# Editing an antibody against ribosomal protein bS6

A tryptophan on a β-strand, with charged residues nearby, is the landmark of this site on small ribosomal subunit protein bS6 from Tremblaya princeps. The binder is an antibody Fv. All structures and binding outcomes here are computed predictions, and none comes from an assay.

Target sequence: MTYYDIAYIVDPRSQDPASLESDITRHVTACGGVVHGLENWGVTVLAYPVNGATRAVRCQAGIECHSRALSSIRRTLAHSALRHLVMKRRRNITDALLLALRAGAEGNSPRRRK

Starting design: VH: EVQLQESGPSLVKPSQTLSLTCSVTGDSVTKRRRSWIRKFPGNKLEYMGYIYTRGDTYYHPSLKSRISITRDTSKNQYYLQLNSVTTEDTATYYCASRELDVWGAGTTVTVSS VL: DIVLTQSPATLSVTPGDSVSLSCRASQSIDRYLHWYQQKSHESPRLLIKYANKLESGIPSRFSGSGSGTDFTLSINSVETEDFGMYFCQQEYDNPYTFGGGTKLEIK

In silico complex, binder last:
């Protein structure tokens, strides 16, 4: 099994972030994986509109799973999230991603680091 | 089932520090953004602030100089400290996780000489 | 801060009546508005999120509408269990703020 960090943004006017967290958890645990963390950073102002949205909920999942579960999660997020990014868990890559997401997660900030 | 429960003093003297604890069961305290909200006499509600999953905080600007929100993952609790209280801090204090719509029962704190 | 003004302050009705509660924002908040119910000695309960999305477990007699600055919570055929306080809350910008509330009471 491989570790992944998944960053994704959700338009809360059309999709429920809690439902997506449940879907991710279901896919991971059904295949014997582990959910290490689920994070909801709240509504954040986007640096530019995405599919007409100026705000989105920033979410992150830390998971340990095999490729079949990851493929199911990718399909779910491609259908339901505005954007998503999957990263193999490496110390340096994870730290950079967390720093980028942290800069955008303090609520009414008009600017993200990316 | 996720549950939140406030605990702490019901009476605090002016100029002292109000300290409240929220005990979390059925969920890890670090897995959700955790909030403190208060309701004043007269039914006015105020979002005081919150602590994010990574430990960052946001505080209401009017409280920023005297509020602190912290947590202890080994006890699965998070905390409110409000320094230099006055009678205007008399309120019912709630801990909450808004993503799950889970609120504690609330604890009424009176600030009085 | 974004100010939410709720009206009326009090609404007296008989069970079976249909009612509408108003929330007006001091600036556009898109649909980033939530509605809560709070009964005496209870914690708030989320009814409607993002202006018009009914929360799971909430009776379908509750509905929400509006976008921008003007929002409405509607209760179709009020039941005795519906009496209490109703608050709107915005999640558009920090600090998040609540309206002053509308008390729904039995006539």
């Amino acid at each position: 099994m491989t570790y992944y960090d998944i960053a994704y943004i959700v338009d809360p006017r059309s999709q429920d972030p809690a439902s997506l967290e449940s879907d991710i958890t279901r896919h991971v645990t059904a295949c014997g994986g582990v959910v290490h963390g689920l994070e909801n950073w709240g509504v954040t102002v986007l640096a530019y509109p995405v599919n007409g949205a100026t705000r989105a909920v920033r979410c992150q999942a830390g998971i340990e799973c095999h490729s079949r579960a990851l493929s199911s999660i990718r399909r779910t997020l491609a259908h339901s999230a505005l954007r998503h990014l999957v990263m193999k868990r490496r110390r340096n890559i994870t730290d950079a991603l967390l720093l980028a997401l942290r800069a955008g997660a303090e609520g009414n900030s008009p600017r993200r680091r990316k | 089932e996720v549950q939140l429960q406030e605990s702490g003093p019901s009476l605090v003297k002016p100029s002292q520090t109000l300290s409240l604890t929220c005990s979390v069961t059925g969920d890890s305290v670090t897995k959700r953004r955790r909030s403190w909200i208060r309701k004043f006499p007269g039914n006015k509600l105020e979002y005081m602030g919150y602590i994010y999953t990574r430990g960052d905080t946001y505080y209401h600007p009017s409280l920023k100089s005297r509020i602190s929100i912290t947590r202890d993952t080994s006890k699965n609790q998070y905390y409110l400290q409000l320094n230099s209280v006055t009678t205007e801090d008399t309120a019912t204090y709630y801990c909450a996780s808004r993503e799950l719509d889970v609120w504690g029962a609330g604890t009424t704190v009176t600030v009085s000489s | 801060d974004i100010v939410l003004t709720q009206s009326p302050a009090t609404l007296s009705v008989t069970p079976g009546d249909s009612v509408s509660l108003s929330c007006r924002a001091s600036q556009s908040i898109d649909r980033y508005l939530h509605w809560y119910q709070q009964k005496s000695h209870e914690s708030p309960r989320l009814l409607i999120k993002y202006a018009n999305k009914l929360e799971s477990g909430i009776p379908s007699r509750f509905s929400g509408s509006g976008s921008g600055t003007d929002f409405t919570l509607s209760i179709n055929s009020v039941e005795t269990e519906d009496f209490g306080m109703y608050f709107c809350q915005q999640e558009y910008d920090n600090p998040y703020t609540f309206g002053g509330g509308t008390k729904l009471e039995i006539k």

Numbering runs sequentially along each chain. Binder residues carry VH or VL, and all others belong to the target. At the outset, VH meets that tryptophan, W41, and its neighbours, while VL covers P12, R13, V43 and R55. Each mutant is built on and compared with the current lead, initially the starting design.

## VL Y32->G + VL Y96->F

VL Y32 lies against R13, V43 and R55 and hydrogen-bonds to the R55 backbone, while VL Y96 only grazes V43 and N108. What happens when one loses its side chain and the other its hydroxyl?

Predicted affinity falls sharply, and the mutant has no reliable pose. Losing a ring that spans three target residues is the likelier cause, though the edits are not tested separately.

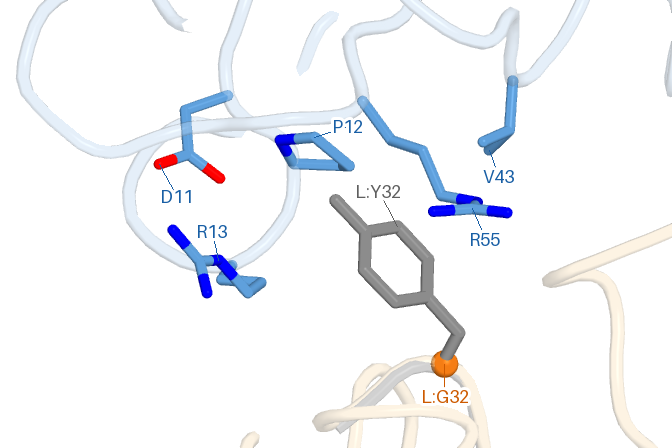
VL Y32->G near R13, V43 and R55, with the old side chain gray, the new residue orange and target residues blue. In every panel, a dashed line is a polar contact in that particular model; the description keeps to bonds found in a majority of the models.

## VL Y50->Q + VL N94->L

VL Y50 rests on P12 and R13, and VL N94 brushes N108. How do glutamine and leucine fare in their places?

The mutant is expected to be a much weaker binder, and its placement is uncertain. Aromatic rings pack well against proline, so losing the tyrosine may matter, but the leucine could share responsibility.

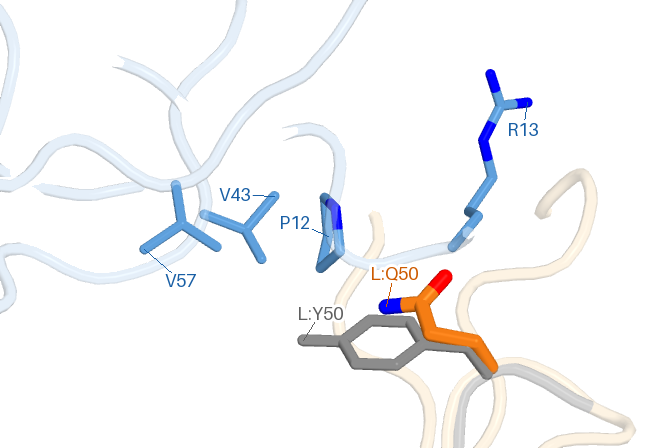
VL Y50->Q beside P12, R13 and V43.

## VL P95->F

VL P95, in CDR-L3, has no steady contact with the target. What does phenylalanine do here?

The edit is predicted to weaken binding. The new ring finds no lasting partner, the pose shifts, and both the VL D93 salt bridge to R55 and the VH E99 packing on N40 disappear. Proline probably shapes the loop for its neighbours.

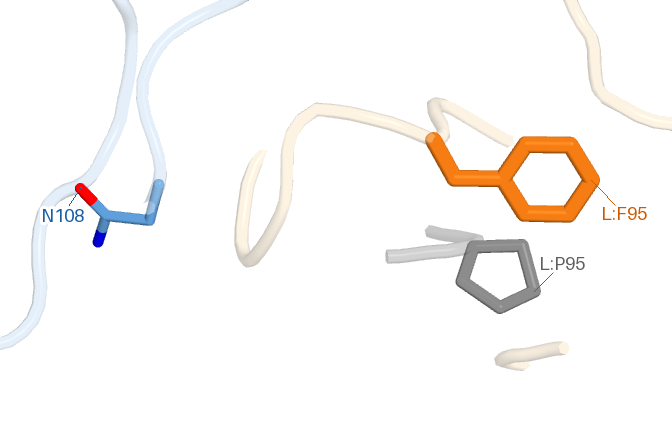
VL P95->F with the target's N108.

## VH R33->N

VH R33, in CDR-H1, lightly touches N40, W41 and G42. How does a shorter, neutral side chain compare?

This mutant is predicted to bind worse. Asparagine hydrogen-bonds to the N40 backbone, but the pose moves, and R55 loses its hydrogen bond with VL Y32 and its salt bridge with VL D93. Those losses may outweigh the local gain.

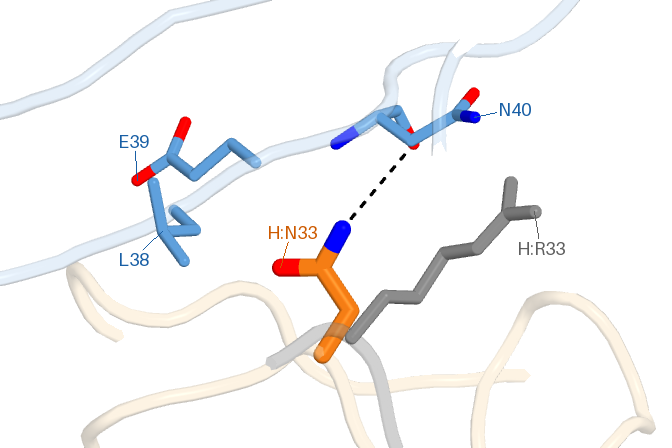
VH R33->N near L38, E39 and N40.

## VL N94->S

VL N94 has only its faint contact with N108. What follows from shortening it to serine?

Predicted affinity stays about the same, and the starting design remains the current lead. Serine makes no steady contact, and a shift in pose removes the VL Y32 hydrogen bond to R55. Neither interaction seems essential.

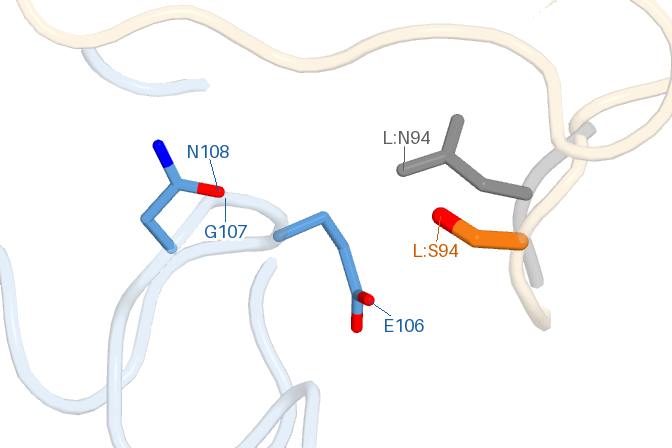
VL N94->S near E106, G107 and N108.

## VH D56->N + VL D93->Y

VH D56 packs against R102 and forms a salt bridge with it, while VL D93 pairs with R55. What is the effect of replacing both acids?

The pair is predicted to destabilize the complex severely, and no dependable pose emerges. Removing two negative partners for target arginines is a plausible cause, although their separate contributions are unknown.

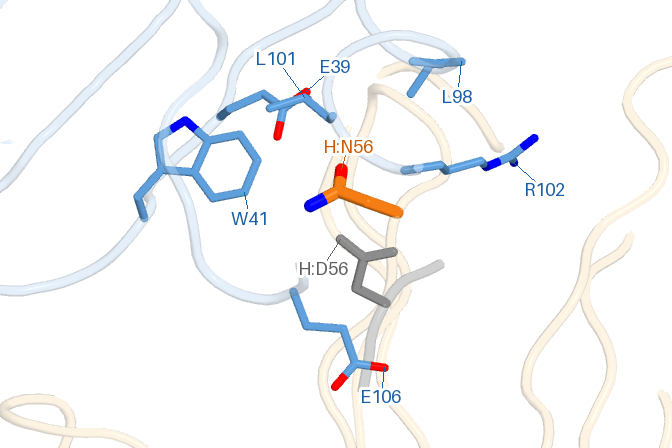
VH D56->N near W41, R102 and E106.

## VH Y52->Q

VH Y52, in CDR-H2, packs against W41. How does a flexible amide compare with the ring?

The edit is predicted to strengthen binding, and this mutant becomes the current lead. Glutamine hydrogen-bonds to the W41 backbone. As the pose shifts, VH K31 gains a backbone-to-backbone hydrogen bond with N40, VH R32 settles against N40, and VH T53 moves from E39 onto W41. The VL Y32 hydrogen bond to R55 is lost. The slimmer, polar side chain probably helps VH engage the strand's backbone.

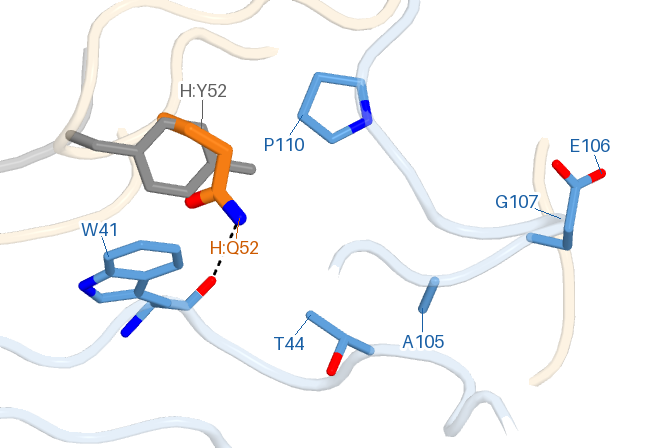
VH Y52->Q near W41, T44 and A105.

## VH R33->N with VH Q52 present

In the current lead, VH R33 skims the stretch from N40 to V43. What does asparagine do in this setting?

Predicted binding is essentially unchanged, and the edit is not kept. Asparagine now hydrogen-bonds to the W41 backbone, and VL Y92 gains a hydrogen bond to R55. Unlike before, the pose holds, which may explain why the same edit costs nothing here.

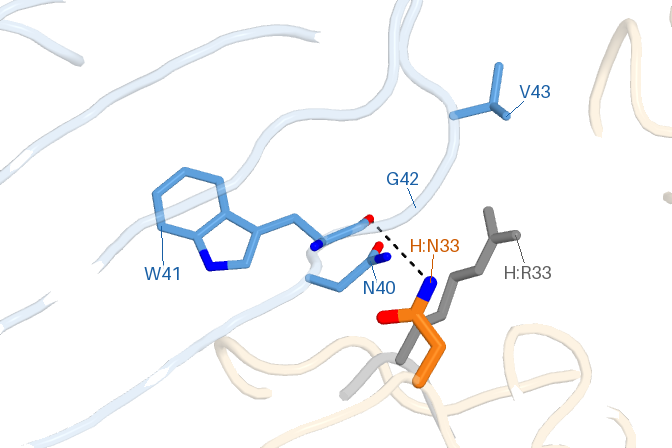
VH R33->N alongside N40, W41, G42 and V43.

## VH R32->Y + VH R54->Y

VH R32 forms a salt bridge with E21, hydrogen-bonds to the L38 backbone and lies against N40. VH R54 rests on W41, close to the similarly charged R102. What happens when both become tyrosine?

Predicted affinity rises greatly, and both edits pass into the current lead. VH Y32 packs against N40 and VH Y54 against W41. In the shifted pose, VH K31 takes over the E21 salt bridge, VH R33 meets G42, and VH T53 regains its hydrogen bond to E39. Aromatic packing and relief of repulsion from R102 may both help, but neither edit can be credited alone.

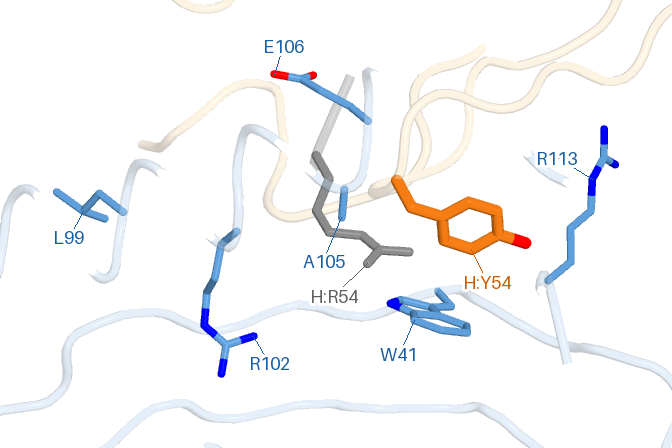
VH R54->Y near W41, R102 and E106.

## VH R33->F

VH R33 now lies against G42. How does phenylalanine suit that spot?

The mutant is predicted to bind far worse and has no trustworthy pose. Glycine leaves the strand's backbone exposed, and a rigid, nonpolar ring may fit there less readily than arginine or asparagine.

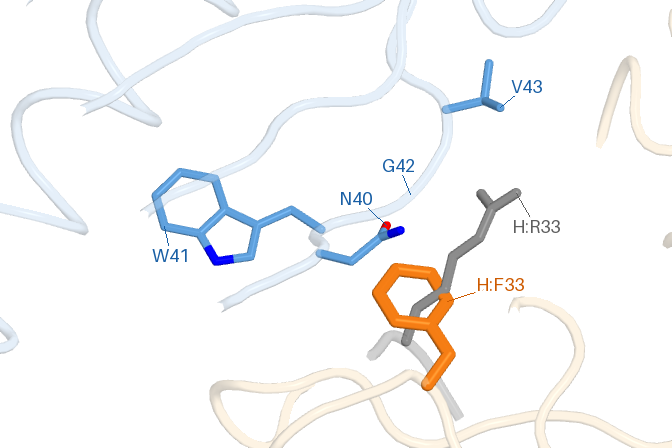
VH R33->F beside W41, G42 and V43.

## VH Y54->I

VH Y54 packs on W41. What changes with a branched aliphatic side chain?

A large fall in affinity is predicted. Isoleucine still touches W41, and VL K53 gains a hydrogen bond to the R13 backbone. However, VH K31 loses E21, VH R33 loses G42, and VH T53 loses its hydrogen bond to E39. Tyrosine may position VH in a way that hydrophobic contact alone cannot.

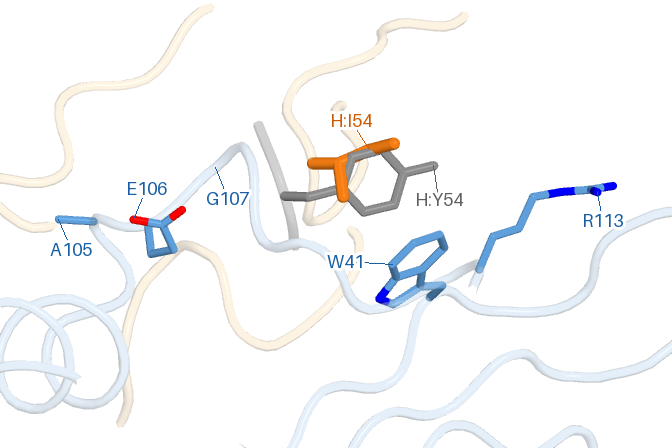
VH Y54->I near W41, A105 and E106.

## VH K31->R + VH T53->K

VH K31 pairs with E21, packs on L38 and shares a backbone hydrogen bond with N40. VH T53 packs against and hydrogen-bonds to both E39 and W41. How do longer, basic replacements fare?

Together they are predicted to weaken binding greatly. The pose shifts, and VH R31 trades the old contacts for the H36 backbone and E39. VH K53 keeps the packing, forms a salt bridge with E39 and hydrogen-bonds to Q60, while VL K49 pairs with D16. These gains apparently cannot replace the original fit along the strand, though either edit could be responsible.

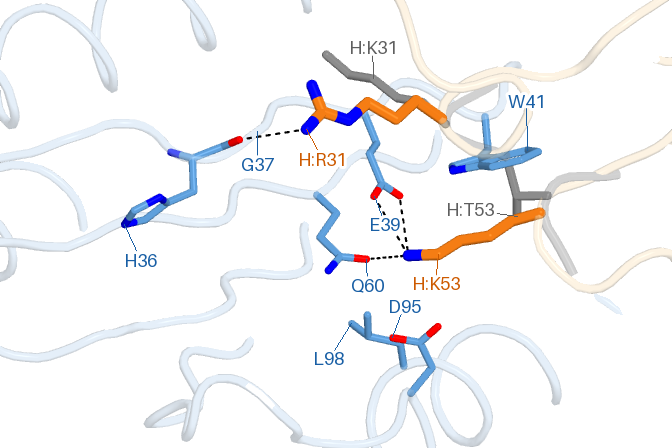
VH K31->R + VH T53->K near H36, E39, W41 and Q60.

## VH R33->W

VH R33 sits against G42 in the current lead. What does tryptophan do there?

It is predicted to destabilize the complex greatly, leaving the pose unresolved. As with phenylalanine, a bulky ring probably fits poorly so close to the target's backbone.

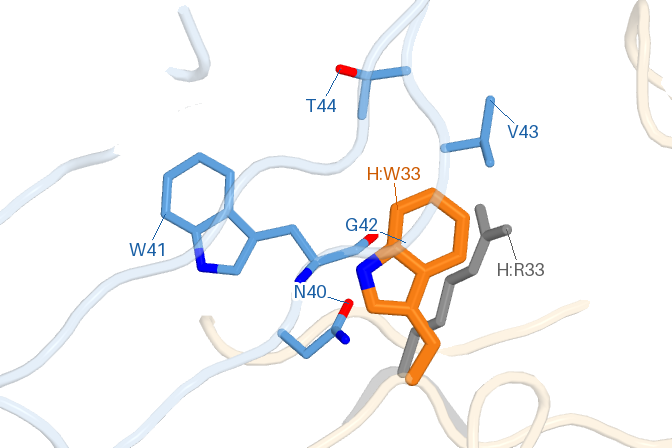
VH R33->W beside the stretch from N40 to T44.

## VH Y54->F + VH T57->K

VH Y54 contacts W41, whereas VH T57 has no steady partner on the target. What comes of removing the tyrosine's hydroxyl and adding a lysine nearby?

The result is expected to be a far weaker binder. Phenylalanine stays on W41, and lysine finds no lasting contact. The pose moves and VL K49 pairs with D16, but VH K31 loses E21 and N40, and VH R33 loses G42. The hydroxyl might matter, or the added charge might be unfavorable; the contacts do not settle it.

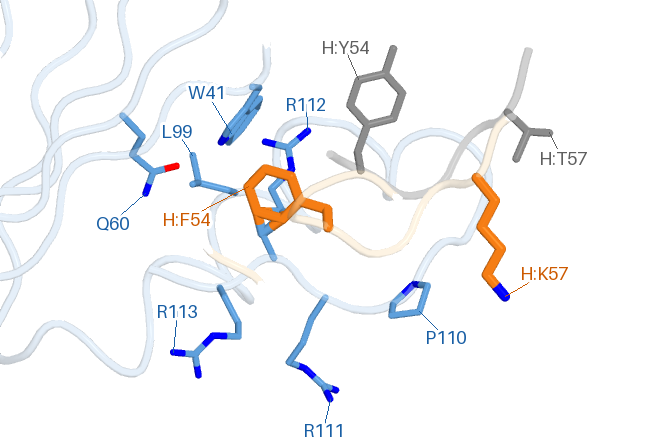
VH Y54->F + VH T57->K near W41, Q60 and R113.

## VH Y54->L

Can leucine stand in for VH Y54 against W41?

Predicted affinity drops steeply. Leucine touches both W41 and R102, yet VH K31 loses E21, VH R33 loses G42, and VH Q52 stops packing on W41. As with isoleucine, the cost appears elsewhere, suggesting that tyrosine supports the surrounding contacts.

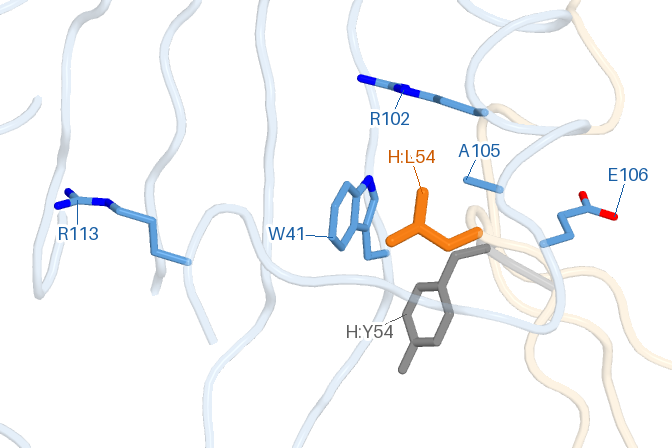
VH Y54->L near W41, R102 and A105.

## The resulting design

The best design carries VH R32->Y + VH Y52->Q + VH R54->Y. It has a confidently modelled interface and is predicted to bind far better than the starting design.

Final design: VH: EVQLQESGPSLVKPSQTLSLTCSVTGDSVTKYRRSWIRKFPGNKLEYMGYIQTYGDTYYHPSLKSRISITRDTSKNQYYLQLNSVTTEDTATYYCASRELDVWGAGTTVTVSS VL: DIVLTQSPATLSVTPGDSVSLSCRASQSIDRYLHWYQQKSHESPRLLIKYANKLESGIPSRFSGSGSGTDFTLSINSVETEDFGMYFCQQEYDNPYTFGGGTKLEIK

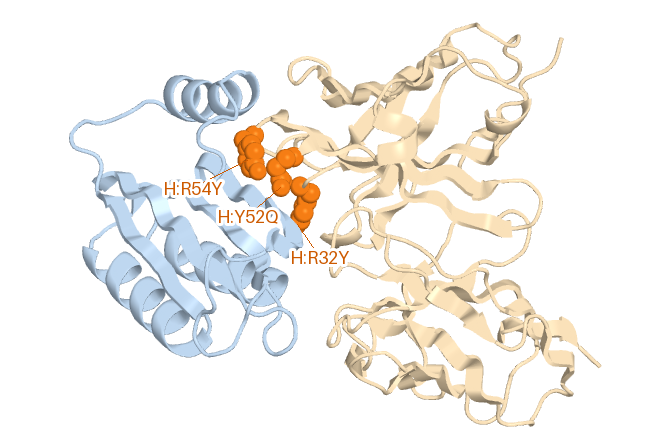
The whole final complex, with the target pale blue, the binder pale orange and the changed side chains as orange spheres.

## What this target wants

The predictions favor a close fit along the strand from L38 to V43. Around W41, that means glutamine at VH 52 to reach the backbone, a small hydroxyl-bearing residue at VH 53 that also meets E39, and tyrosine at VH 54. Alongside, the favored design has lysine at VH 31 for E21, tyrosine at VH 32 against N40, and flexible arginine at VH 33 against G42.

On the other chain, they favor keeping VL Y32, VL Y50 and VL Y92 against the patch formed by P12, R13, V43 and R55, with VL P95 supporting its loop. The acids VL D30 and VL D93 complement R13 and R55. Much of the support for these residues comes from paired edits or modelled contacts alone.

The predictions disfavor large rings at VH 33, aliphatic residues at VH 54, and removing both VH D56 and VL D93. They also caution against judging an edit by its own contacts, since a new hydrogen bond or salt bridge can come with greater losses elsewhere.